# Shaping an antibody interface with CyaY

The target is the iron-sulfur cluster assembly protein CyaY from Rhodospirillaceae.

Target sequence: MTMDLSRFNTLADDTIEAIADKVDDLLGDKIDADLQGGILTMTIGGGGGQYVVNKNGPMRQVWLASPVSGAWHFEWDESGHWLSTREPKLALDAILAQELNDRFGVTVAF

Starting antibody Fv, numbered sequentially along each chain: VH: QVQLQESGPGLVKPSQTLSLTCSFSGFSLDEDDAFVGWIRQPSGKGLEWLAYIYYKDDKFYNPSLKSRLTISKDTSKNQVSLKITSVTAADTAVYFCARDWGGALDYWGQGTLVTVSS VL: DIQMTQSTSSLSASVGDRVTITCRASQRIDGRLAWYQQKPGKAVKLLIYYASLLQSGVPSRFSGSGSGTDYTLTISSLQQEDFATYFCQQNEPLPVTFGQGTKLEIK

The two are predicted to dock like this:
């Protein structure tokens, strides 16, 4: 169950970078995505709030702060997804895609 | 609506065990993905983190005090407890409990003073 | 362990002043930093998390900035209720550590 820290860092950093790239590509005119030090901040224009995607090494978790749904913690699942630690079990990419698609009326998939 | 409140003995004699309880409302540690922690502040001094407990029961201790600390939770009562063994005057402080939900301690109790004295 | 240093222990200022409080980490923490306000007899209040994000309910005159090892808390126009002690905190890696505090006093 406990993933090696080096492997965790690689998976988490790749995930966070992929989210940043996708948001910049598809929503760059509406969202300012800034990736620094492994922390992704996505600022929605017009005072629409901020998302933060960060990692926590000790827990082997990726963390999401959403202006819509609040705080989430995710663990890497054997099926290849970052799944929420709490019920209902939801994937990180699904939560982001749903919230951004609802906000902007687009189809974004991560 | 998130609230936390510390309770403790007020006065403890040296070498005894200090027991503290954090009672909270507005969230639970059986369903809500959060940590509860203990922080202390000696008079006129800075804050010192003591321990965290996660809702899945993972426990983390300040290594400088690790051998003397025990954190536990009772999710049915919405309580977190901390014990500190073999206390000395250096353990005299205001003790706070606080919640970590989003990477910071977003709600704190008002603190309870514990004095270690003969 | 990461040592958090607030080089100024006490600051005097007047209502309306712009105030800046600094915090330095002994190694890179890359924005894993929070700022807290402490007043006597009151619960400690979170102001800023992830170095720059404003906690809900905190006035917009508070802002945070910085990266790597160097961080600042700014109060753009000081109000009477802002006289308090301010602490920075890093939360990864463990153990959690706090700065020594900066007391902001009325001039």
């Amino acid at each position: 169950m406990t993933m090696d820290l080096s492997r965790f860092n690689t998976l988490a950093d790749d995930t966070i970078e992929a989210i940043a790239d996708k948001v910049d590509d598809l929503l760059g005119d509406k969202i300012d995505a800034d990736l620094q030090g492994g922390i992704l901040t996505m600022t929605i224009g017009g005072g629409g709030g901020q998302y933060v995607v960060n990692k926590n090494g000790p827990m082997r978790q990726v963390w999401l702060a959403s202006p819509v749904s609040g705080a989430w913690h995710f663990e890497w699942d054997e099926s290849g997804h970052w799944l929420s630690t709490r019920e209902p079990k939801l994937a990180l990419d699904a939560i982001l895609a749903q919230e951004l698609n609802d906000r902007f009326g687009v189809t974004v998939a991560f | 609506q998130v609230q936390l409140q510390e309770s403790g003995p007020g006065l403890v004699k040296p070498s005894q065990t200090l027991s503290l309880t954090c009672s909270f409302s507005g969230f639970s540690l059986d369903e809500d993905d959060a940590f509860v922690g203990w922080i202390r502040q000696p008079s006129g001094k800075g804050l010192e983190w003591l321990a965290y407990i996660y809702y899945k029961d993972d426990k983390f201790y300040n290594p400088s005090l690790k051998s003397r600390l025990t954190i536990s939770k009772d999710t049915s009562k919405n309580q977190v407890s901390l014990k500190i063994t073999s206390v000395t005057a250096a353990d005299t402080a205001v003790y706070f409990c606080a919640r970590d939900w989003g990477g910071a301690l977003d709600y704190w109790g008002q603190g309870t003073l514990v004095t270690v004295s003969s | 362990d990461i040592q958090m240093t607030q080089s100024t222990s006490s600051l005097s200022a007047s209502v309306g002043d712009r105030v800046t409080i600094t915090c330095r980490a002994s190694q890179r923490i890359d924005g894993r930093l929070a700022w807290y306000q402490q007043k006597p007899g009151k619960a400690v209040k979170l102001l800023i998390y992830y170095a720059s994000l404003l906690q809900s309910g905190v006035p917009s005159r508070f802002s945070g900035s910085g990266s790597g090892t160097d961080y600042t808390l700014t109060i753009s126009s000081l109000q009477q209720e802002d006289f308090a002690t301010y602490f920075c905190q890093q939360n990864e890696p463990l153990p959690v550590t706090f700065g020594q505090g900066t007391k902001l006093e009325i001039k």

All structures are computed, and each mutation's effect is judged from how a prediction model scores the interface, not from measurement.

## Contacts near target Thr85 and Asn54

The first mutant is heavy-chain Tyr55Asn/light-chain Glu92Ser. In the starting design, which serves as the baseline, Tyr55 lies against target Thr85 and hydrogen-bonds to it, while Glu92 touches target Asn56 and Pro58 and bonds to the Gly57 backbone. Predicted binding is far weaker. The model cannot place this mutant reliably, and either shortened side chain could be responsible.

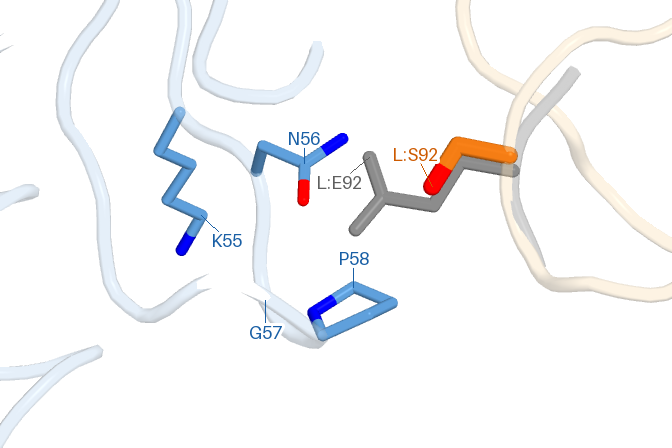
Light-chain Glu92Ser, overlaid on the baseline pose near target Asn56, Gly57 and Pro58, with the old side chain gray, the new one orange and target residues blue. Here and below, any dashes link polar atoms that lie close in one sampled model; only those that persist from model to model count as bonds in the text.

Heavy-chain Asp33Leu replaces a CDR-H1 aspartate that hydrogen-bonds to target His73 and Thr85 and rests against His73 and Arg86. The mutant is inferior by the score. Its pose is uncertain, but leucine may fit this spot too poorly to repay the loss of those bonds.

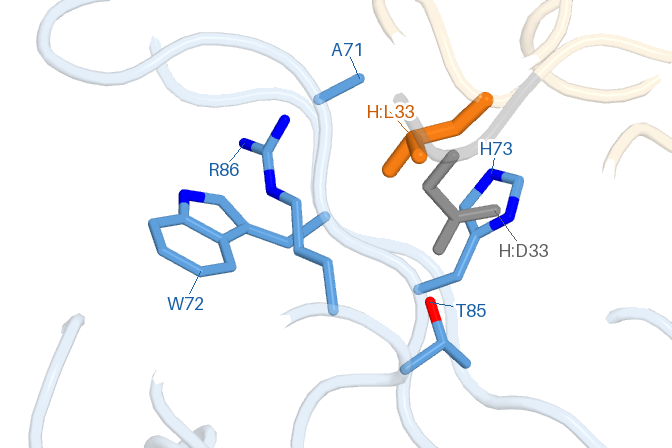
Heavy-chain Asp33Leu beside target His73, Thr85 and Arg86.

Light-chain Arg32Tyr changes a CDR-L1 residue that leans on target Ile39 and hydrogen-bonds to Asn54. Predicted binding weakens. No dependable structure emerges, though a rigid ring plausibly cannot reproduce the reach of a flexible arginine.

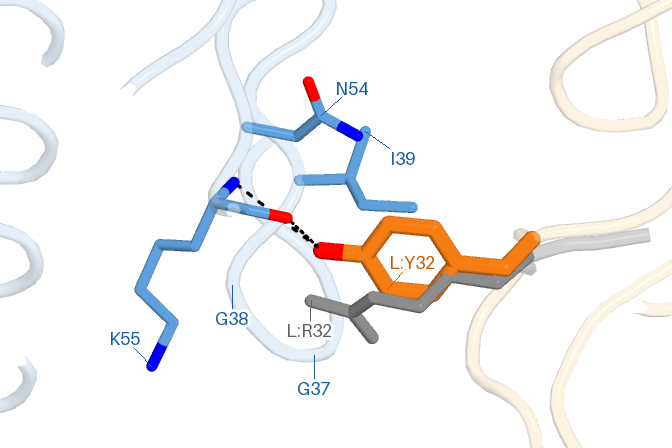
Light-chain Arg32Tyr beside target Ile39 and Asn54.

Heavy-chain Asp33Asn/light-chain Glu92Arg neutralizes the acid facing target His73 and Arg86 and reverses the charge beside target Asn56 and Pro58. This mutant is far inferior by the score. Its contacts cannot be read with confidence, and the effects of the two charge changes cannot be separated.

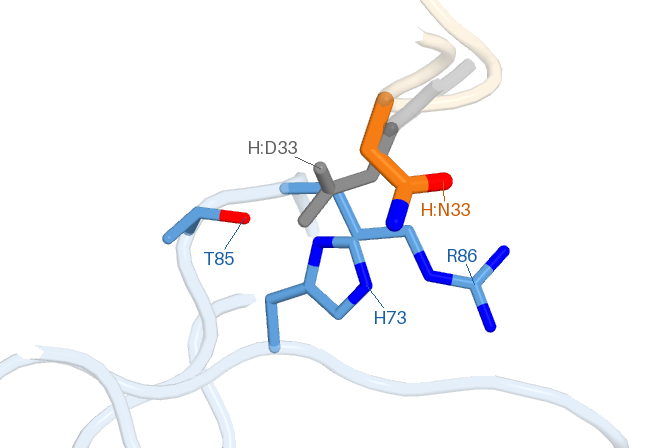
Heavy-chain Asp33Asn, overlaid on the baseline pose near target His73, Thr85 and Arg86.

Light-chain Glu92Ser now appears alone, shortening the CDR-L3 side chain that meets target Asn56, Gly57 and Pro58. Predicted binding is weaker. The pose is unresolved, but serine is probably too short to keep these contacts. The larger drop when heavy-chain Tyr55Asn accompanies it suggests that losing the tyrosine has its own cost.

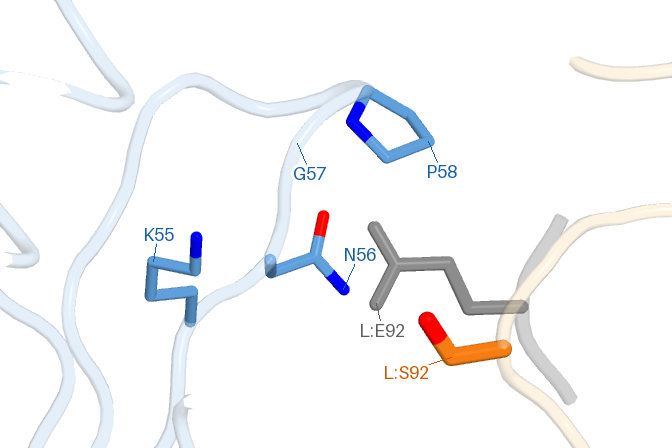
Light-chain Glu92Ser beside target residues Lys55 to Pro58.

Light-chain Tyr50Arg replaces a CDR-L2 ring that covers target Ile39, Val52 and Asn54. By the score, the mutant is far inferior, and the starting design remains the baseline. The model finds no convincing placement; this largely nonpolar strand surface likely suits an aromatic ring better than a charge.

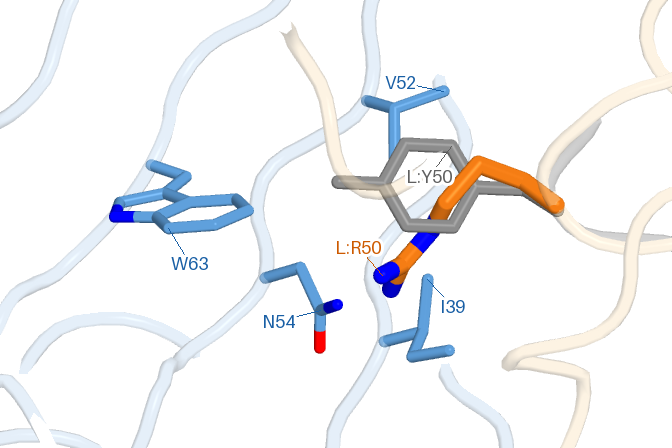
Light-chain Tyr50Arg, overlaid on the baseline pose near target Ile39, Val52 and Asn54.

## The heavy-chain loops

Heavy-chain Asp30Glu/Gly102Met alters two residues, in CDR-H1 and CDR-H3, that have no consistent contact with the target. Predicted binding is stronger, and both mutations enter the baseline.

Met102 lies across target Val52, Trp63, Leu64 and Ala65, whereas Glu30 only grazes target Arg86. Heavy-chain Phe35 also gains contact with target His73, and heavy-chain Trp101 with target Ala65. Covering a hydrophobic patch that glycine leaves open is a plausible explanation, although this mutant does not separate the two contributions.

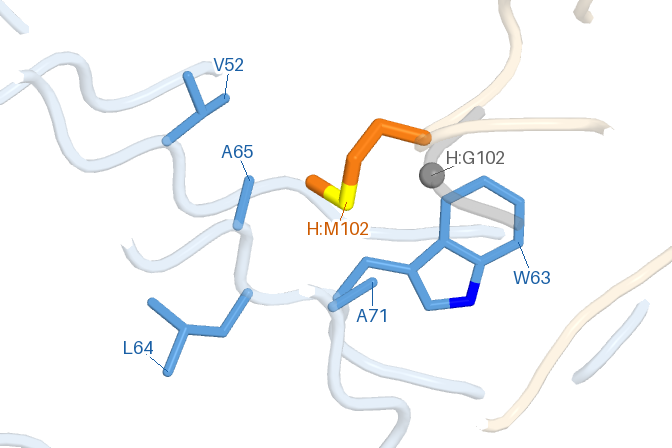
Heavy-chain Gly102Met beside target Val52, Trp63, Leu64 and Ala65.

Heavy-chain Lys56Leu/Met102Leu changes that methionine on the Trp63 patch, along with a CDR-H2 lysine that touches target Thr85 and sits near the like charge of target Lys89. The mutant is inferior by the score. Leu56 scarcely reaches Thr85. Leu102 keeps target Trp63 and Ala65 and adds Ala71 but gives up Val52 and Leu64, while heavy-chain Trp101 loses Ala65. Poorer packing at either site could explain the decline.

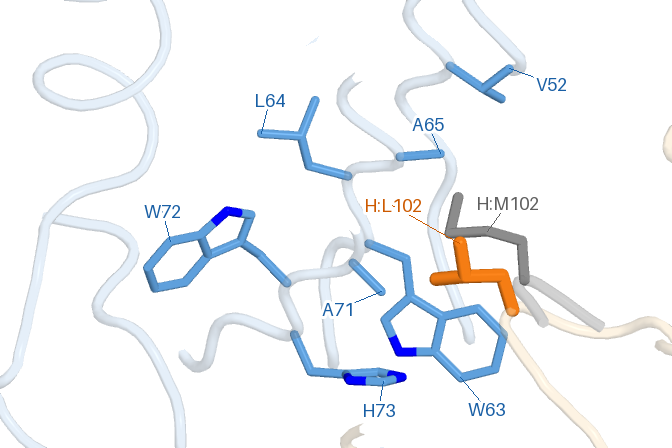
Heavy-chain Met102Leu among target Val52, Trp63, Leu64, Ala65 and Ala71.

In heavy-chain Tyr54Gln/Lys56His, the same lysine changes together with a tyrosine that rests on target Met59 and hydrogen-bonds to His73 and Thr85. Predicted binding is weaker. Neither new residue holds a steady contact. The heavy chain also loses the packing of Phe35 on target Trp63 and the hydrogen bonds from Glu31 to target Arg86 and Tyr55 to target Thr85, which suggests a loosening beyond the mutated sites.

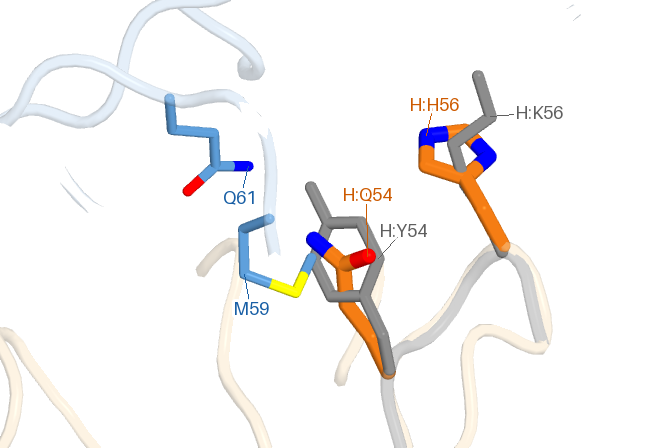
Heavy-chain Tyr54Gln/Lys56His near target Met59 and Gln61, with the baseline overlaid on the mutant's pose.

Heavy-chain Lys56Tyr changes only the lysine beside target Thr85 and Lys89. The result is inferior by the score. Tyr56 packs against target Thr85 and Arg86 and bonds to their backbones, but heavy-chain Tyr55 loses its bond to the Thr85 backbone and heavy-chain Met102 leaves target Val52. The adjacent tyrosines may compete for the same loop, so that new contacts come at the expense of existing ones.

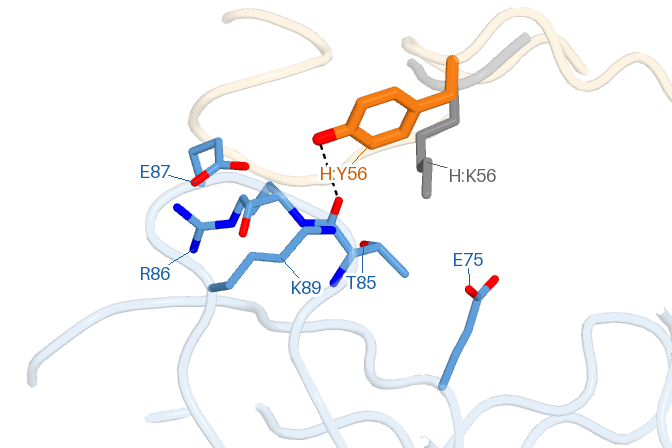
Heavy-chain Lys56Tyr beside target Thr85, Arg86 and Lys89.

## Facing target His73 and Pro58

Heavy-chain Asp33Ile removes the aspartate that touches target Arg86 and hydrogen-bonds to Thr85 and to both the side chain and backbone of His73. Predicted binding is far stronger, and this mutant becomes the baseline.

Ile33 nestles against target Ala71, Trp72, His73 and Arg86. Heavy-chain Met102 gains target Ala71, light-chain Glu92 gains target Asn56, and heavy-chain Tyr55 shifts its bond from the backbone of target Thr85 to the side chain. Heavy-chain Phe35 and Tyr54 lose their links to target His73 and Thr85, respectively.

Well-fitted nonpolar packing apparently outweighs the lost hydrogen bonds. Isoleucine branches closer to the backbone than leucine, which may explain their opposite outcomes, though leucine was tested on a baseline without heavy-chain Glu30 and Met102.

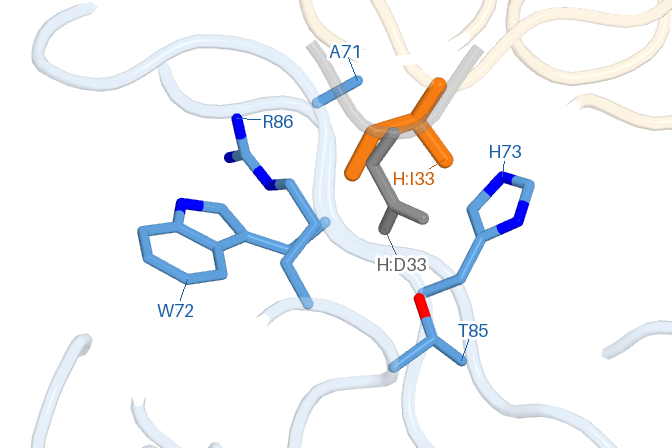
Heavy-chain Asp33Ile among target Ala71, Trp72, His73 and Arg86.

Light-chain Pro93Asp replaces a CDR-L3 proline that makes no lasting target contact. The mutant is superior by the score and is carried forward as the baseline.

Asp93 merely brushes target Pro58. Heavy-chain Tyr55 gains a bond to the target Arg86 backbone, and light-chain Arg32 meets target Lys55 despite their like charges. Contacts lapse between heavy-chain Ile33 and target Trp72, heavy-chain Asp58 and target Met59, and light-chain Glu92 and target Asn56. These shifts do not clearly explain the gain; removing proline may let the loop settle differently.

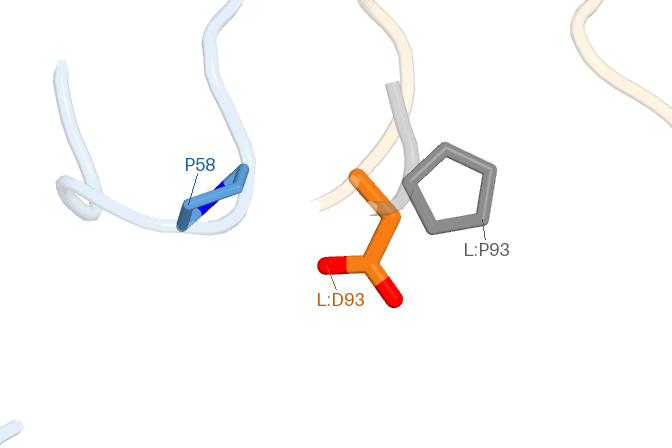
Light-chain Pro93Asp beside target Pro58.

## Around target Met59, Trp63 and Ile39

Heavy-chain Tyr54Phe/Phe60Tyr removes a hydroxyl from one CDR-H2 ring and adds one to another. Both rings touch target Met59 in the baseline, where Tyr54 also lies against target His73 and hydrogen-bonds to Gln61 and His73. Predicted binding is much weaker. Tyr60 stays on Met59, but Phe54 keeps only its packing against His73, and heavy-chain Phe35 leaves target Trp63. The missing hydroxyl is a likely cause, although harm from the added one cannot be excluded.

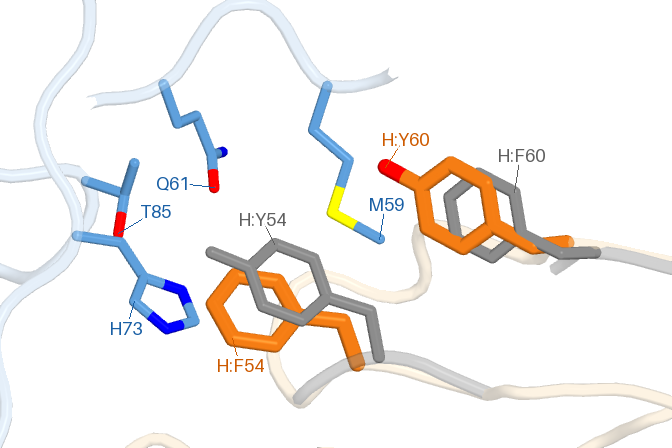
Heavy-chain Tyr54Phe/Phe60Tyr beside target Met59, Gln61 and His73.

Light-chain Arg32Gln shortens and neutralizes a residue that now lies along target Ile39 and Lys55 and bonds to Asn54 and the Gly37 backbone. The mutant is far inferior by the score. Of these contacts, Gln32 retains only the Asn54 bond. Arginine's reach appears to be worth more than any relief from repulsion by Lys55.

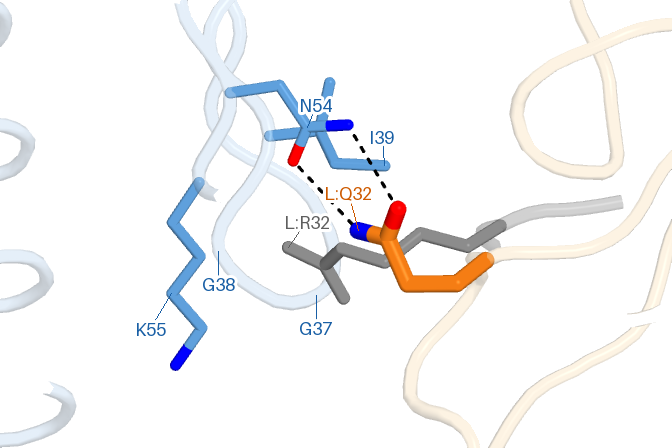
Light-chain Arg32Gln beside target Gly37, Ile39, Asn54 and Lys55.

Heavy-chain Phe35Tyr/Tyr54His changes the CDR-H1 ring on target Met59 and Trp63 and the tyrosine bonded to target Gln61 and His73. Predicted binding is far weaker. Tyr35 keeps Met59 but trades Trp63 for His73, and His54 only skims target His73 and Thr85. A new contact from heavy-chain Tyr52 to Met59 does not compensate. Added polarity at position 35, shorter reach at 54, or both may disturb this cluster of rings.

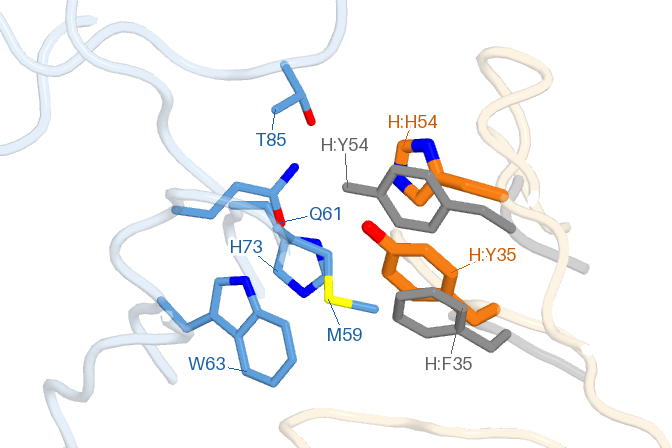
Heavy-chain Phe35Tyr/Tyr54His among target Met59, Gln61, Trp63 and His73.

Heavy-chain Met102Ile replaces the side chain spanning target Trp63, Leu64, Ala65 and Ala71. By the score, this mutant is inferior. Ile102 makes only a glancing contact with Trp63, and heavy-chain Ile33 exchanges target Ala71 for Trp72. Hydrophobicity alone seems insufficient: the patch appears to favor a long, unbranched side chain, consistent with the earlier mutant carrying leucine here.

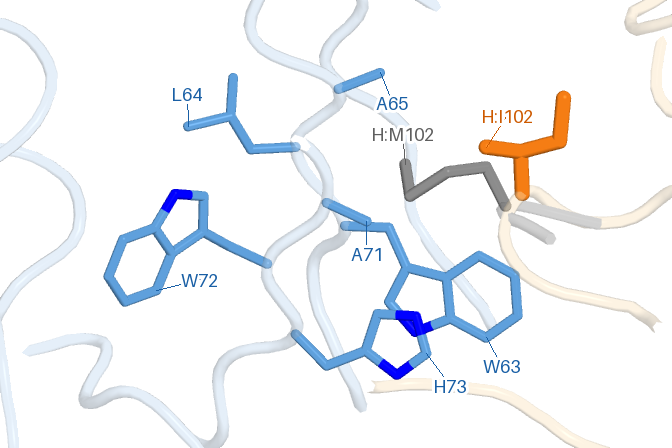
Heavy-chain Met102Ile beside target Trp63, Leu64, Ala65 and Ala71.

Heavy-chain Phe35Ser/light-chain Arg32Tyr replaces the ring on target Met59 and Trp63 and the arginine that reaches target Gly37, Ile39, Asn54 and Lys55. Predicted binding is much weaker, and the model settles on no trustworthy pose. Arg32Tyr is unfavorable alone in the starting design, and serine may add to the damage by leaving a hydrophobic surface uncovered.

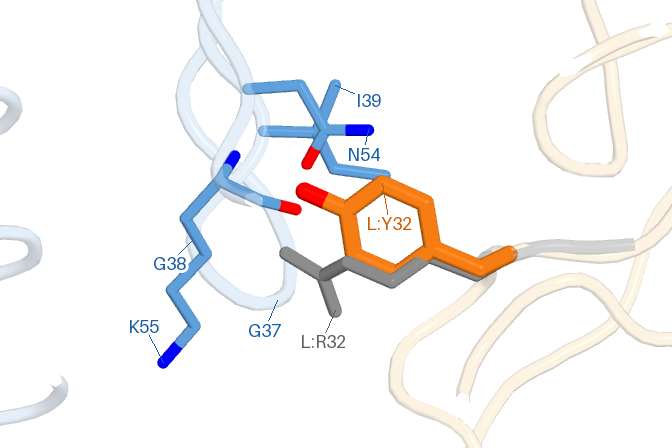
Light-chain Arg32Tyr, overlaid on the baseline pose near target Gly37, Ile39, Asn54 and Lys55.

## The whole interface

The best design carries heavy-chain Asp30Glu/Asp33Ile/Gly102Met and light-chain Pro93Asp. Its interface is modelled with confidence, and its predicted binding is far stronger than that of the starting design.

Final sequence: VH: QVQLQESGPGLVKPSQTLSLTCSFSGFSLEEDIAFVGWIRQPSGKGLEWLAYIYYKDDKFYNPSLKSRLTISKDTSKNQVSLKITSVTAADTAVYFCARDWMGALDYWGQGTLVTVSS VL: DIQMTQSTSSLSASVGDRVTITCRASQRIDGRLAWYQQKPGKAVKLLIYYASLLQSGVPSRFSGSGSGTDYTLTISSLQQEDFATYFCQQNEDLPVTFGQGTKLEIK

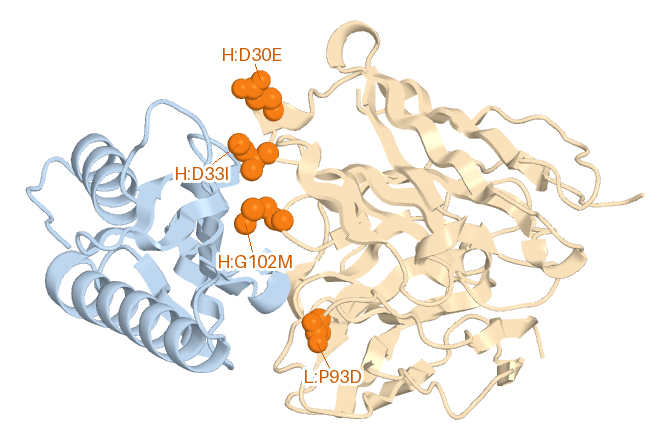
The final complex, with the target pale blue, the binder pale orange and side chains that differ from the start as orange spheres.

The predictions favor a closely fitted hydrophobic center on the heavy chain. It has a long, flexible methionine at 102 over target Trp63, Leu64, Ala65 and Ala71, isoleucine at 33 against target Ala71, His73 and Arg86, and phenylalanine at 35 on target Met59 and Trp63. Beside it, heavy-chain tyrosines combine packing with hydrogen bonds, Tyr54 to target Gln61 and His73, and Tyr55 to target Thr85 and Arg86. The evidence for these three rings comes only from paired mutations.

On the light chain, the predictions favor arginine at 32 reaching target Gly37 and Asn54, tyrosine at 50 over target Ile39 and Val52, and the acidic pair Glu92 and Asp93, although neither acid makes a firm contact in the final model.

They disfavor branched replacements for heavy-chain Met102, tyrosine at heavy-chain 56, arginine at light-chain 50, and shorter or stiffer residues at light-chain 32. Removing a nearby like charge or adding hydrogen bonds is not enough to strengthen predicted binding here when existing contacts are lost in exchange.